Designing a minibinder for a Neobacillus nuclease-related domain

This site posed a mixed chemical problem: an exposed strand offered backbone hydrogen bonds, while nearby hydrophobic side chains and tyrosines lay among charged residues. A binder had to cover the oily surface without leaving polar groups buried and unpaired. The target was a nuclease-related domain-containing protein from Neobacillus.

Target sequence: MFLKKRTEPEELLILKHLDNRMELALSDRKRLSNLQRGFEGEVQFDLLAKNIVEERYILNDLRLEVNNSELQIDSFIISKGITYLLDVKNFYGDFYIDGDKFISIKTGEEYKNPLDQLKRSALLLRQIFNYYNLNYLIEPYVIFINPEFTLYQAPMDQPIIHPTQANRFIRELNETPSRLNDSD

The starting minibinder, 64 residues long: MREILETKTLSNGITARIEKDDSGKITVIIEMKKDGETVRITAPVDDDEEAARTLLETLLRILS

In silico complex, binder last:
């Protein structure tokens, strides 16, 4: 069940409005393209998430603040005893990881490695849940949703869902029983 | 600037509230504090107060 639905980011709406009325500077045009692609990927994941059975709660576009640090959580799925922290990425083409960088092979463009921040968020959330005696496992995943995305030499021991694994991830999530609807 | 529409506190010390800003944007906020550490979960919900109350009550049930 979608308990909190996804909305278009405010910056995306503003840039789309300006683009309809004027010619954008190149930097703003690139920003618009990146925001639009990111939102499209998240909408694509939501279409897959519609197959999640109603005993799960789906919260999109959450902000998690721990002391002085702030994180966006693209999708937060609460199932029986498990909370999933999902970061959805809509990269296109061939990439590899180099330390804390995520690099396009074709363009050399560098992006921050999404795994490090998501795992840090999960660790902090686990500590707080334990503190309040909330008996939930916290499982972080980075989901690459674009079917034309390839990550060369992807680490096997990291919480990565490749495009060809996205449907299986949802199916396996549905096969885990949940009692969050308080029927008991 | 901000109007607090509802506040609740669970027996375990978790607090929750619904806020509305000057533009009518509604936000559900869950706070968890201990020993100087604060975790805040913020969920913007457009101008739909009913959706905000449902989200608040469901999260409180899960976190109780």
């Amino acid at each position: 069940m979608f308990l909190k639905k996804r909305t278009e980011p405010e910056e995306l709406l503003i840039l789309k409005h300006l683009d309809n009325r004027m010619e954008l500077a190149l930097s703003d045009r690139k920003r618009l393209s990146n925001l639009q692609r990111g939102f499209e990927g998240e909408v694509q994941f939501d279409l897959l998430a519609k197959n999640i059975v109603e005993e799960r709660y789906i919260l999109n576009d959450l902000r998690l603040e721990v002391n002085n640090s702030e994180l966006q959580i693209d999708s937060f799925i609460i199932s029986k005893g498990i909370t999933y922290l999902l970061d959805v990425k809509n990269f296109y083409g061939d990439f590899y990881i180099d330390g804390d960088k995520f690099i396009s092979i074709k363009t050399g463009e560098e992006y921050k490695n999404p795994l490090d921040q998501l795992k840090r968020s999960a660790l902090l959330l686990r500590q707080i849940f334990n503190y309040y005696n909330l008996n939930y496992l916290i499982e972080p995943y980075v989901i690459f949703i674009n079917p034309e995305f390839t990550l060369y030499q992807a680490p096997m021991d990291q919480p990565i869902i490749h495009p060809t694994q996205a449907n299986r991830f949802i199916r396996e999530l549905n096969e885990t029983p949940s009692r969050l609807n308080d029927s008991d | 600037m901000r109007e607090i529409l509802e506040t609740k506190t669970l027996s375990n010390g978790i607090t929750a509230r619904i806020e509305k800003d000057d533009s009518g944007k509604i936000t559900v906020i869950i706070e968890m504090k201990k020993d100087g550490e604060t975790v805040r979960i913020t969920a913007p919900v457009d101008d739909d107060e009913e959706a905000a109350r449902t989200l608040l009550e469901t999260l409180l049930r899960i976190l109780s």

The binder's fourth strand paired with the target's backbone at Arg63, Glu65 and Asn67. Its third strand lay against the target helix bearing Tyr131 and Tyr132, and its own helix met the target's Leu3, Lys4 and Tyr57. All structures here, and all verdicts on whether binding rose, fell or held, came from computation rather than measurement.

Design 1. With V39F, computed binding went down relative to the start. Val39, on the binder's fourth strand, had rested against the target's Val66 and Ile128. Phenylalanine kept both and also reached the target's Tyr131, so lost contacts did not explain the decline. The ring may have been too bulky beside the paired strands. The starting sequence remained the current lead.

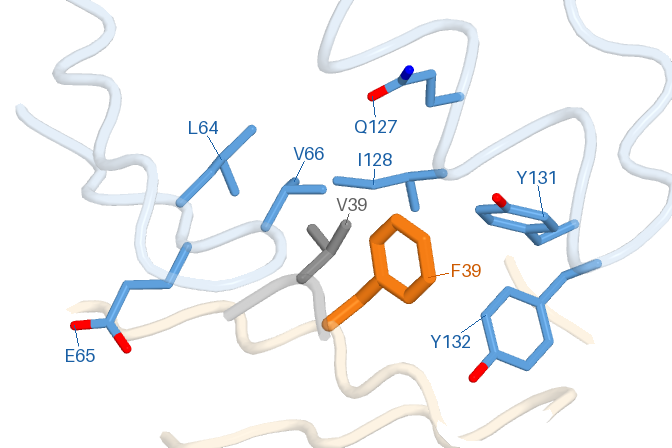
V39F near the target's Val66, Ile128 and Tyr131, with the old side chain gray, the new one orange and target residues blue. Only one of the repeated predictions is pictured each time, with dashes for its possible hydrogen bonds; the discussion ignores those that don't recur across predictions.

Design 2. D46N/I62Q sent computed binding sharply down. Ile62, on the binder's helix, had nestled among the target's Tyr57, Ile78 and Tyr136, whereas Asp46 on the fourth strand only grazed the target's Thr7. The mutant could not be placed reliably, so its contacts were unknown. A polar amide in a hydrophobic patch seemed the likelier problem, but neither mutation was tested alone, and both were dropped.

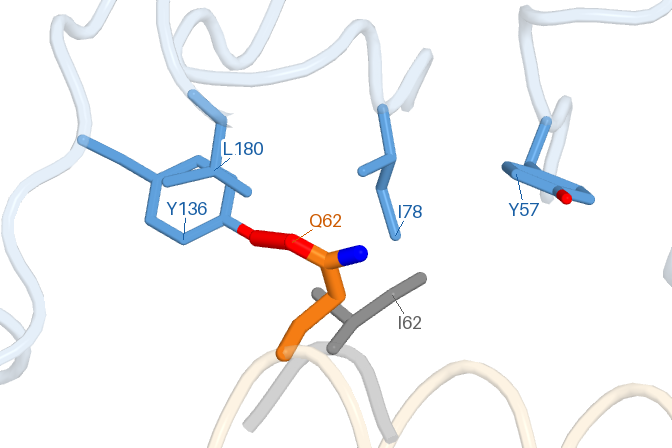
I62Q with the target's Tyr57, Ile78 and Tyr136.

Design 3. Computed binding went up with E37F. Glutamate at this fourth-strand position had hardly reached the target's Asn67, while phenylalanine lay against its Val66, Gln127, Tyr131 and Tyr132. The ring probably buried surface between the target's strand and helix that a carboxylate suited poorly. Although the binder's Ile14 and Ile62 lost some packing, this became the current lead.

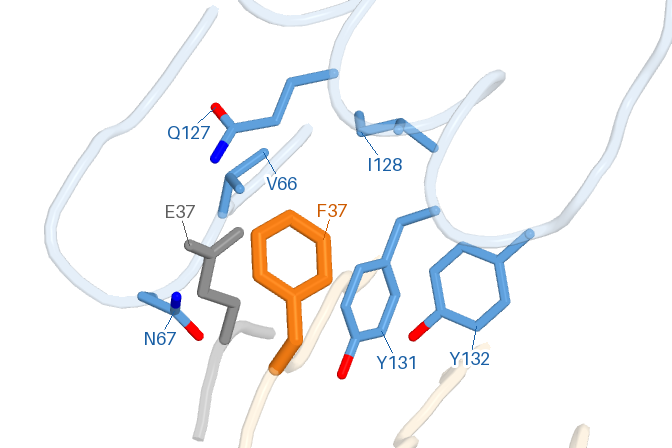
E37F with the target's Val66, Gln127, Tyr131 and Tyr132.

Design 4. R40Q/T54S/L55M brought computed binding down. On the binder's fourth strand, Gln40 kept the backbone pairing with the target's Glu65 but gave up arginine's packing and positive charge. On the binder's helix, Ser54 lost a marginal contact, and Met55 met the target's Leu3 and Lys4 as leucine had. The binder's Phe37 also slipped off the target's Tyr131. No single mutation could be blamed, and none was kept.

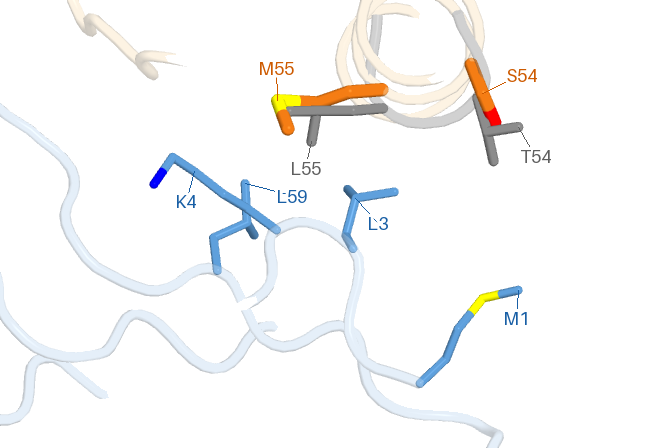
T54S/L55M with the target's Met1, Leu3, Lys4 and Leu59.

Design 5. After T38R/T42I, computed binding went up. Both fourth-strand positions preserved their backbone bonds, Arg38 to the target's Asn67 and Ile42 to its Arg63. Isoleucine also extended its packing from Arg63 to the target's Glu65. Charged side chains have hydrocarbon stems, and covering these may have helped, though the two mutations were not separated. Both joined Phe37 in the current lead.

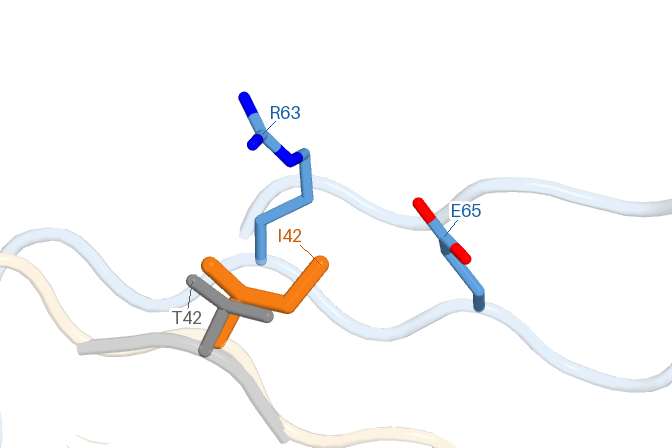
T42I with the target's Arg63 and Glu65.

Design 6. N12G/V39A/V45M moved computed binding up. In a binder loop, Gly12 made a backbone hydrogen bond to the target's Tyr132, where asparagine had found no lasting partner. On the fourth strand, Ala39 still touched the target's Ile128 and Met45 its Lys4. Elsewhere, the binder's Ile14 returned to Tyr132 and its Leu55 to the target's Leu59, while its Met32 and Lys33 lost backbone bonds to Tyr132. A smaller residue at binder position 39 may have eased the fit, consistent with design 1, but the credit belonged to the trio, which entered the current lead.

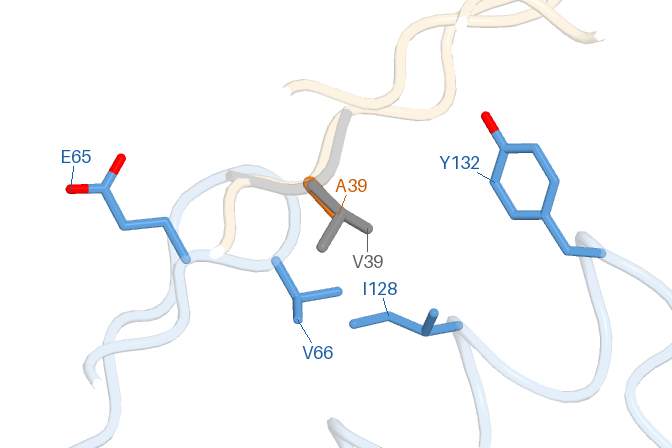
V39A with the target's Val66, Ile128 and Tyr132.

Design 7. Computed binding fell with L55M/L63Y. On the binder's helix, Tyr63 replaced a scarcely engaged leucine, meeting the target's Ile78 and Tyr136 and hydrogen bonding to its Thr83. However, Met55 held only the target's Leu59, letting go of Leu3 and Lys4, and the binder's Phe37 and Pro44 lost some packing. Those losses plausibly outweighed the tyrosine's gains, and the current lead stood.

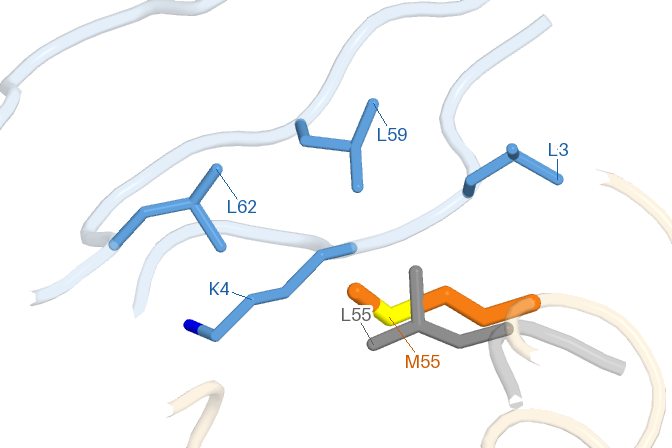
L55M with the target's Leu3, Lys4 and Leu59.

Design 8. S11P/K20R left computed binding about the same. These positions, on the binder's first and second strands, made no persistent contact with the target before or after, which probably explained their tolerance. The pair was not carried forward.

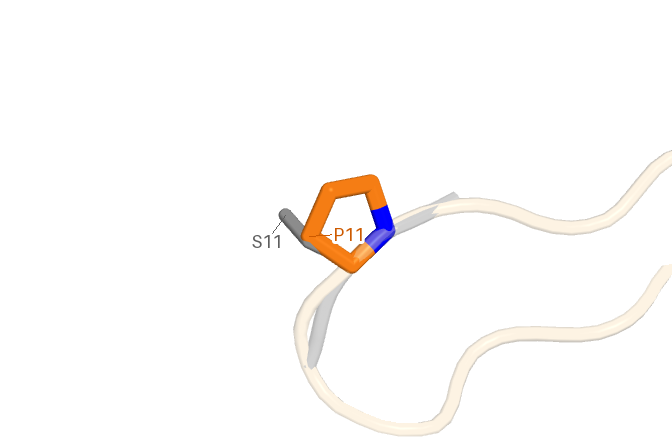
S11P, with no target residue near enough to be drawn.

Design 9. T58A drove computed binding far down. Threonine on the binder's helix had spanned the target's Leu3 and Tyr57, and alanine reached only Tyr57. The binder's Pro44 and Leu55 also stopped packing against the target's Lys4, and its Asp46 left the target's Thr7. This single mutation suggested that threonine helped seat the target's whole N-terminal segment. Thr58 stayed.

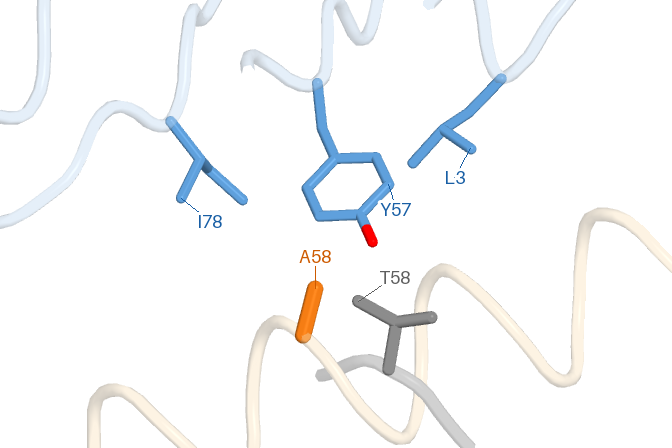
T58A with the target's Leu3, Tyr57 and Ile78.

Design 10. With K34M/R38S, computed binding held roughly steady. On the binder's third strand, Met34 still leaned on the target's Tyr131 but lost the backbone hydrogen bond to it. The binder's Ser38 kept the bonds that arginine had made to the target's Asn67. These ran through the binder's backbone, so the side chain probably mattered little. The current lead was retained.

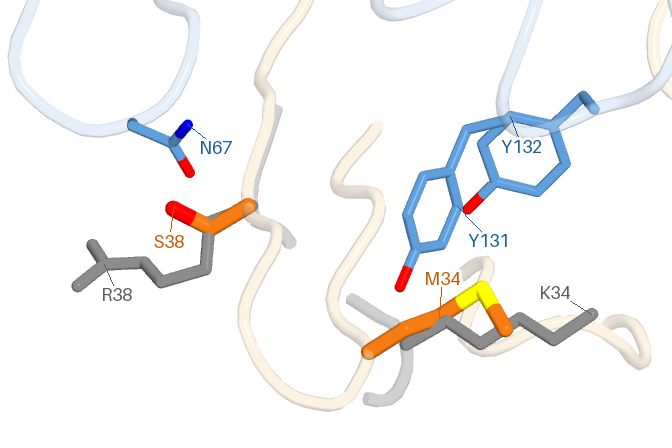
K34M/R38S with the target's Asn67, Tyr131 and Tyr132.

Design 11. I42N/M45Q/D46A took computed binding down steeply. Along the binder's fourth strand, Asn42 kept its backbone pairing but no longer covered the target's Arg63 and Glu65, and Ala46 lost the target's Thr7. The binder's Gln45 stayed on the target's Lys4 and added a hydrogen bond to its Leu3 backbone, while the salt bridge from the binder's Arg40 to Glu65 disappeared. Poorer packing along the strand was a reasonable explanation, though no mutation was isolated. All were discarded.

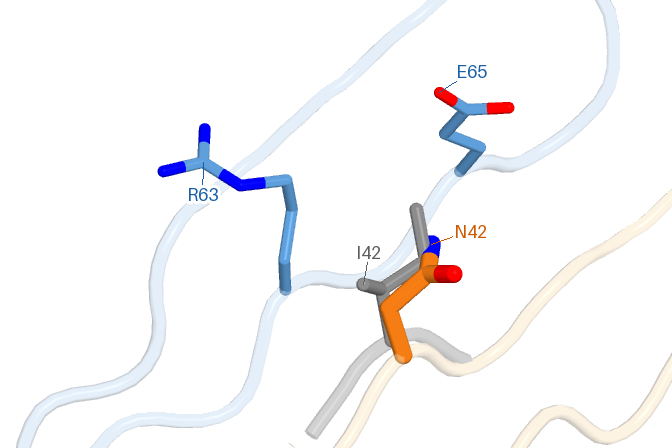
I42N with the target's Arg63 and Glu65.

Design 12. Computed binding went far down with D35E/M45L/T58I. The binder's Ile58 kept the target's Tyr57 but traded Leu3 for Ile78. Glu35, in a binder loop, gained a backbone bond to the target's Tyr131, and the binder's Leu45 added Leu3, yet binder residues 43, 44 and 46 lost contacts with the target's Lys4 or Thr7. The resemblance to design 9 pointed toward position 58, without proving it responsible. The current lead was unchanged.

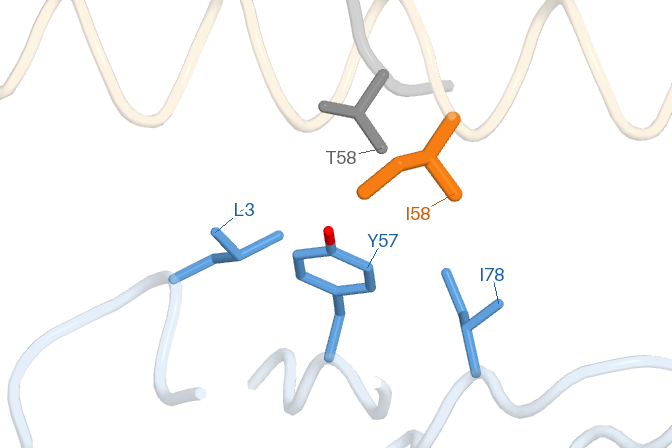
T58I with the target's Leu3, Tyr57 and Ile78.

Design 13. D35N made little difference to computed binding. The aspartate in this binder loop had only brushed the target's Tyr131, and asparagine formed no stable contact. The charge appeared dispensable, and the mutation was not adopted.

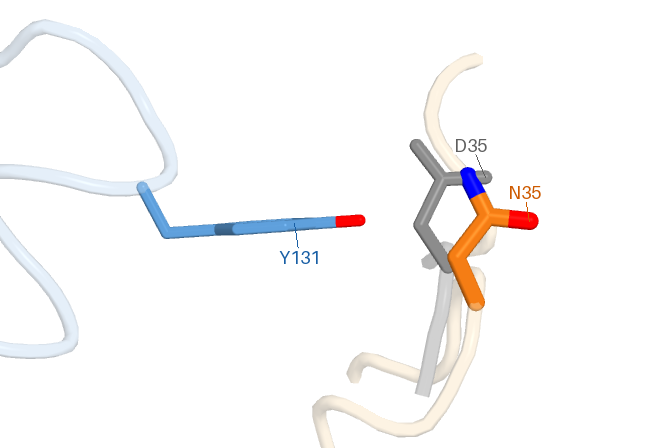
D35N with the target's Tyr131.

Design 14. Under K33D/K34D, computed binding stayed about level. On the binder's third strand, Asp33 lost a glancing contact with the target's Tyr132. Asp34 preserved lysine's packing and backbone bond with the target's Tyr131 and added a side-chain hydrogen bond. Reversing both charges was tolerated, perhaps because these side chains remained largely in water, but neither mutation was kept.

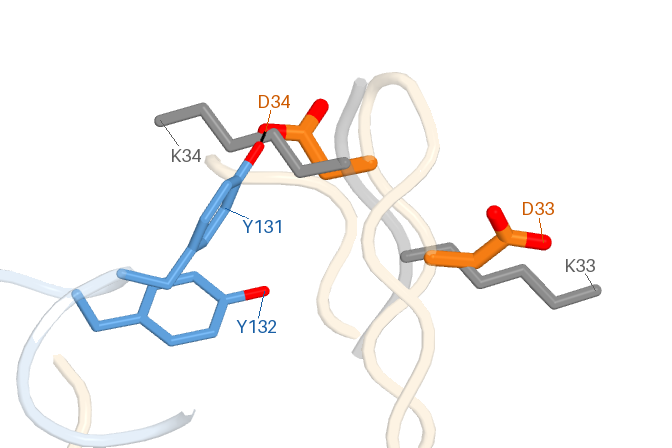
K33D/K34D with the target's Tyr131 and Tyr132.

Design 15. G13V/R38H/I42W pushed computed binding down by a wide margin. In the binder's loop, Val13 pressed on the target's Tyr132, which glycine had only skimmed, and neighbouring Gly12 lost its bond to that tyrosine. The binder's His38 and Trp42 kept their predecessors' contacts, but its Arg40 no longer packed against the target's Glu65. Valine may have strained the loop, or tryptophan may have crowded the strand; this design could not tell them apart and was set aside.

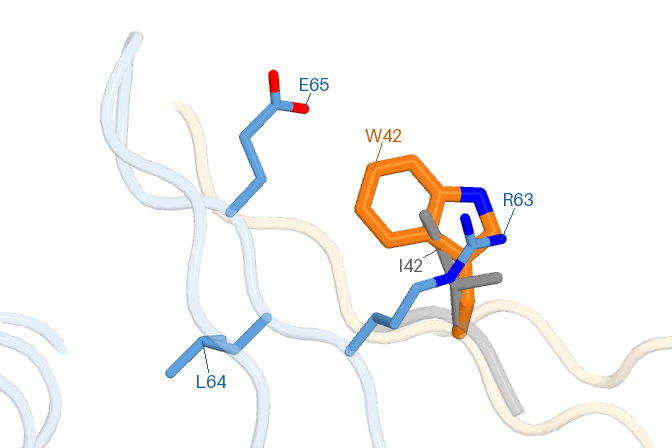
I42W with the target's Arg63, Leu64 and Glu65.

The best overall was design 6, carrying N12G/E37F/T38R/V39A/T42I/V45M. Its computed binding was far above that of the start, and its interface was predicted with confidence.

Final sequence: MREILETKTLSGGITARIEKDDSGKITVIIEMKKDGFRARIIAPMDDDEEAARTLLETLLRILS

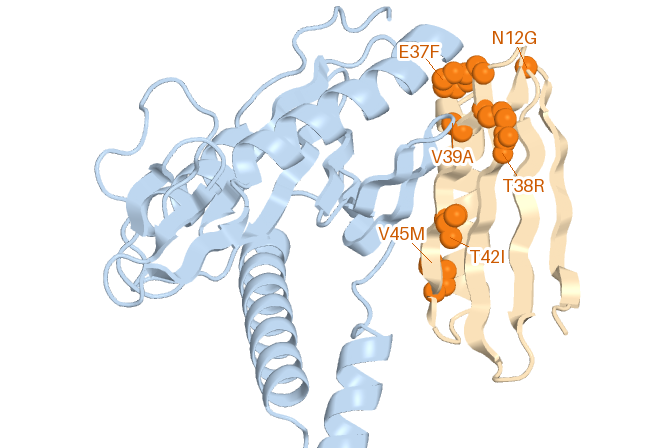
The final complex, with the target pale blue, the binder pale orange and side chains that differ from the start as orange spheres.

So what did this target want? The predictions favored a binder strand paired with the target's Arg63, Glu65 and Asn67, with an aromatic ring at binder position 37 reaching toward the target's Tyr131 and Tyr132. That phenylalanine was the only gain traced to a single mutation. On the binder's helix they favored threonine at 58, spanning the target's Leu3 and Tyr57. With less certainty, because mutations came in groups, they favored a binder with a small side chain at 39, arginine at 40 facing the target's Glu65, a medium-sized hydrophobic residue at 42, methionine at 45, leucine at 55, isoleucine at 62 and glycines at 12 and 13.

Binder positions 11, 20, 33 to 35 and 38 tolerated change. The predictions argued most directly against a large ring at 39 and against trimming 58 to alanine. More tentatively, they disfavored polar amides at 42 or 62, tryptophan at 42, methionine at 55, and new contacts that came at the expense of the hold on the target's N-terminal segment.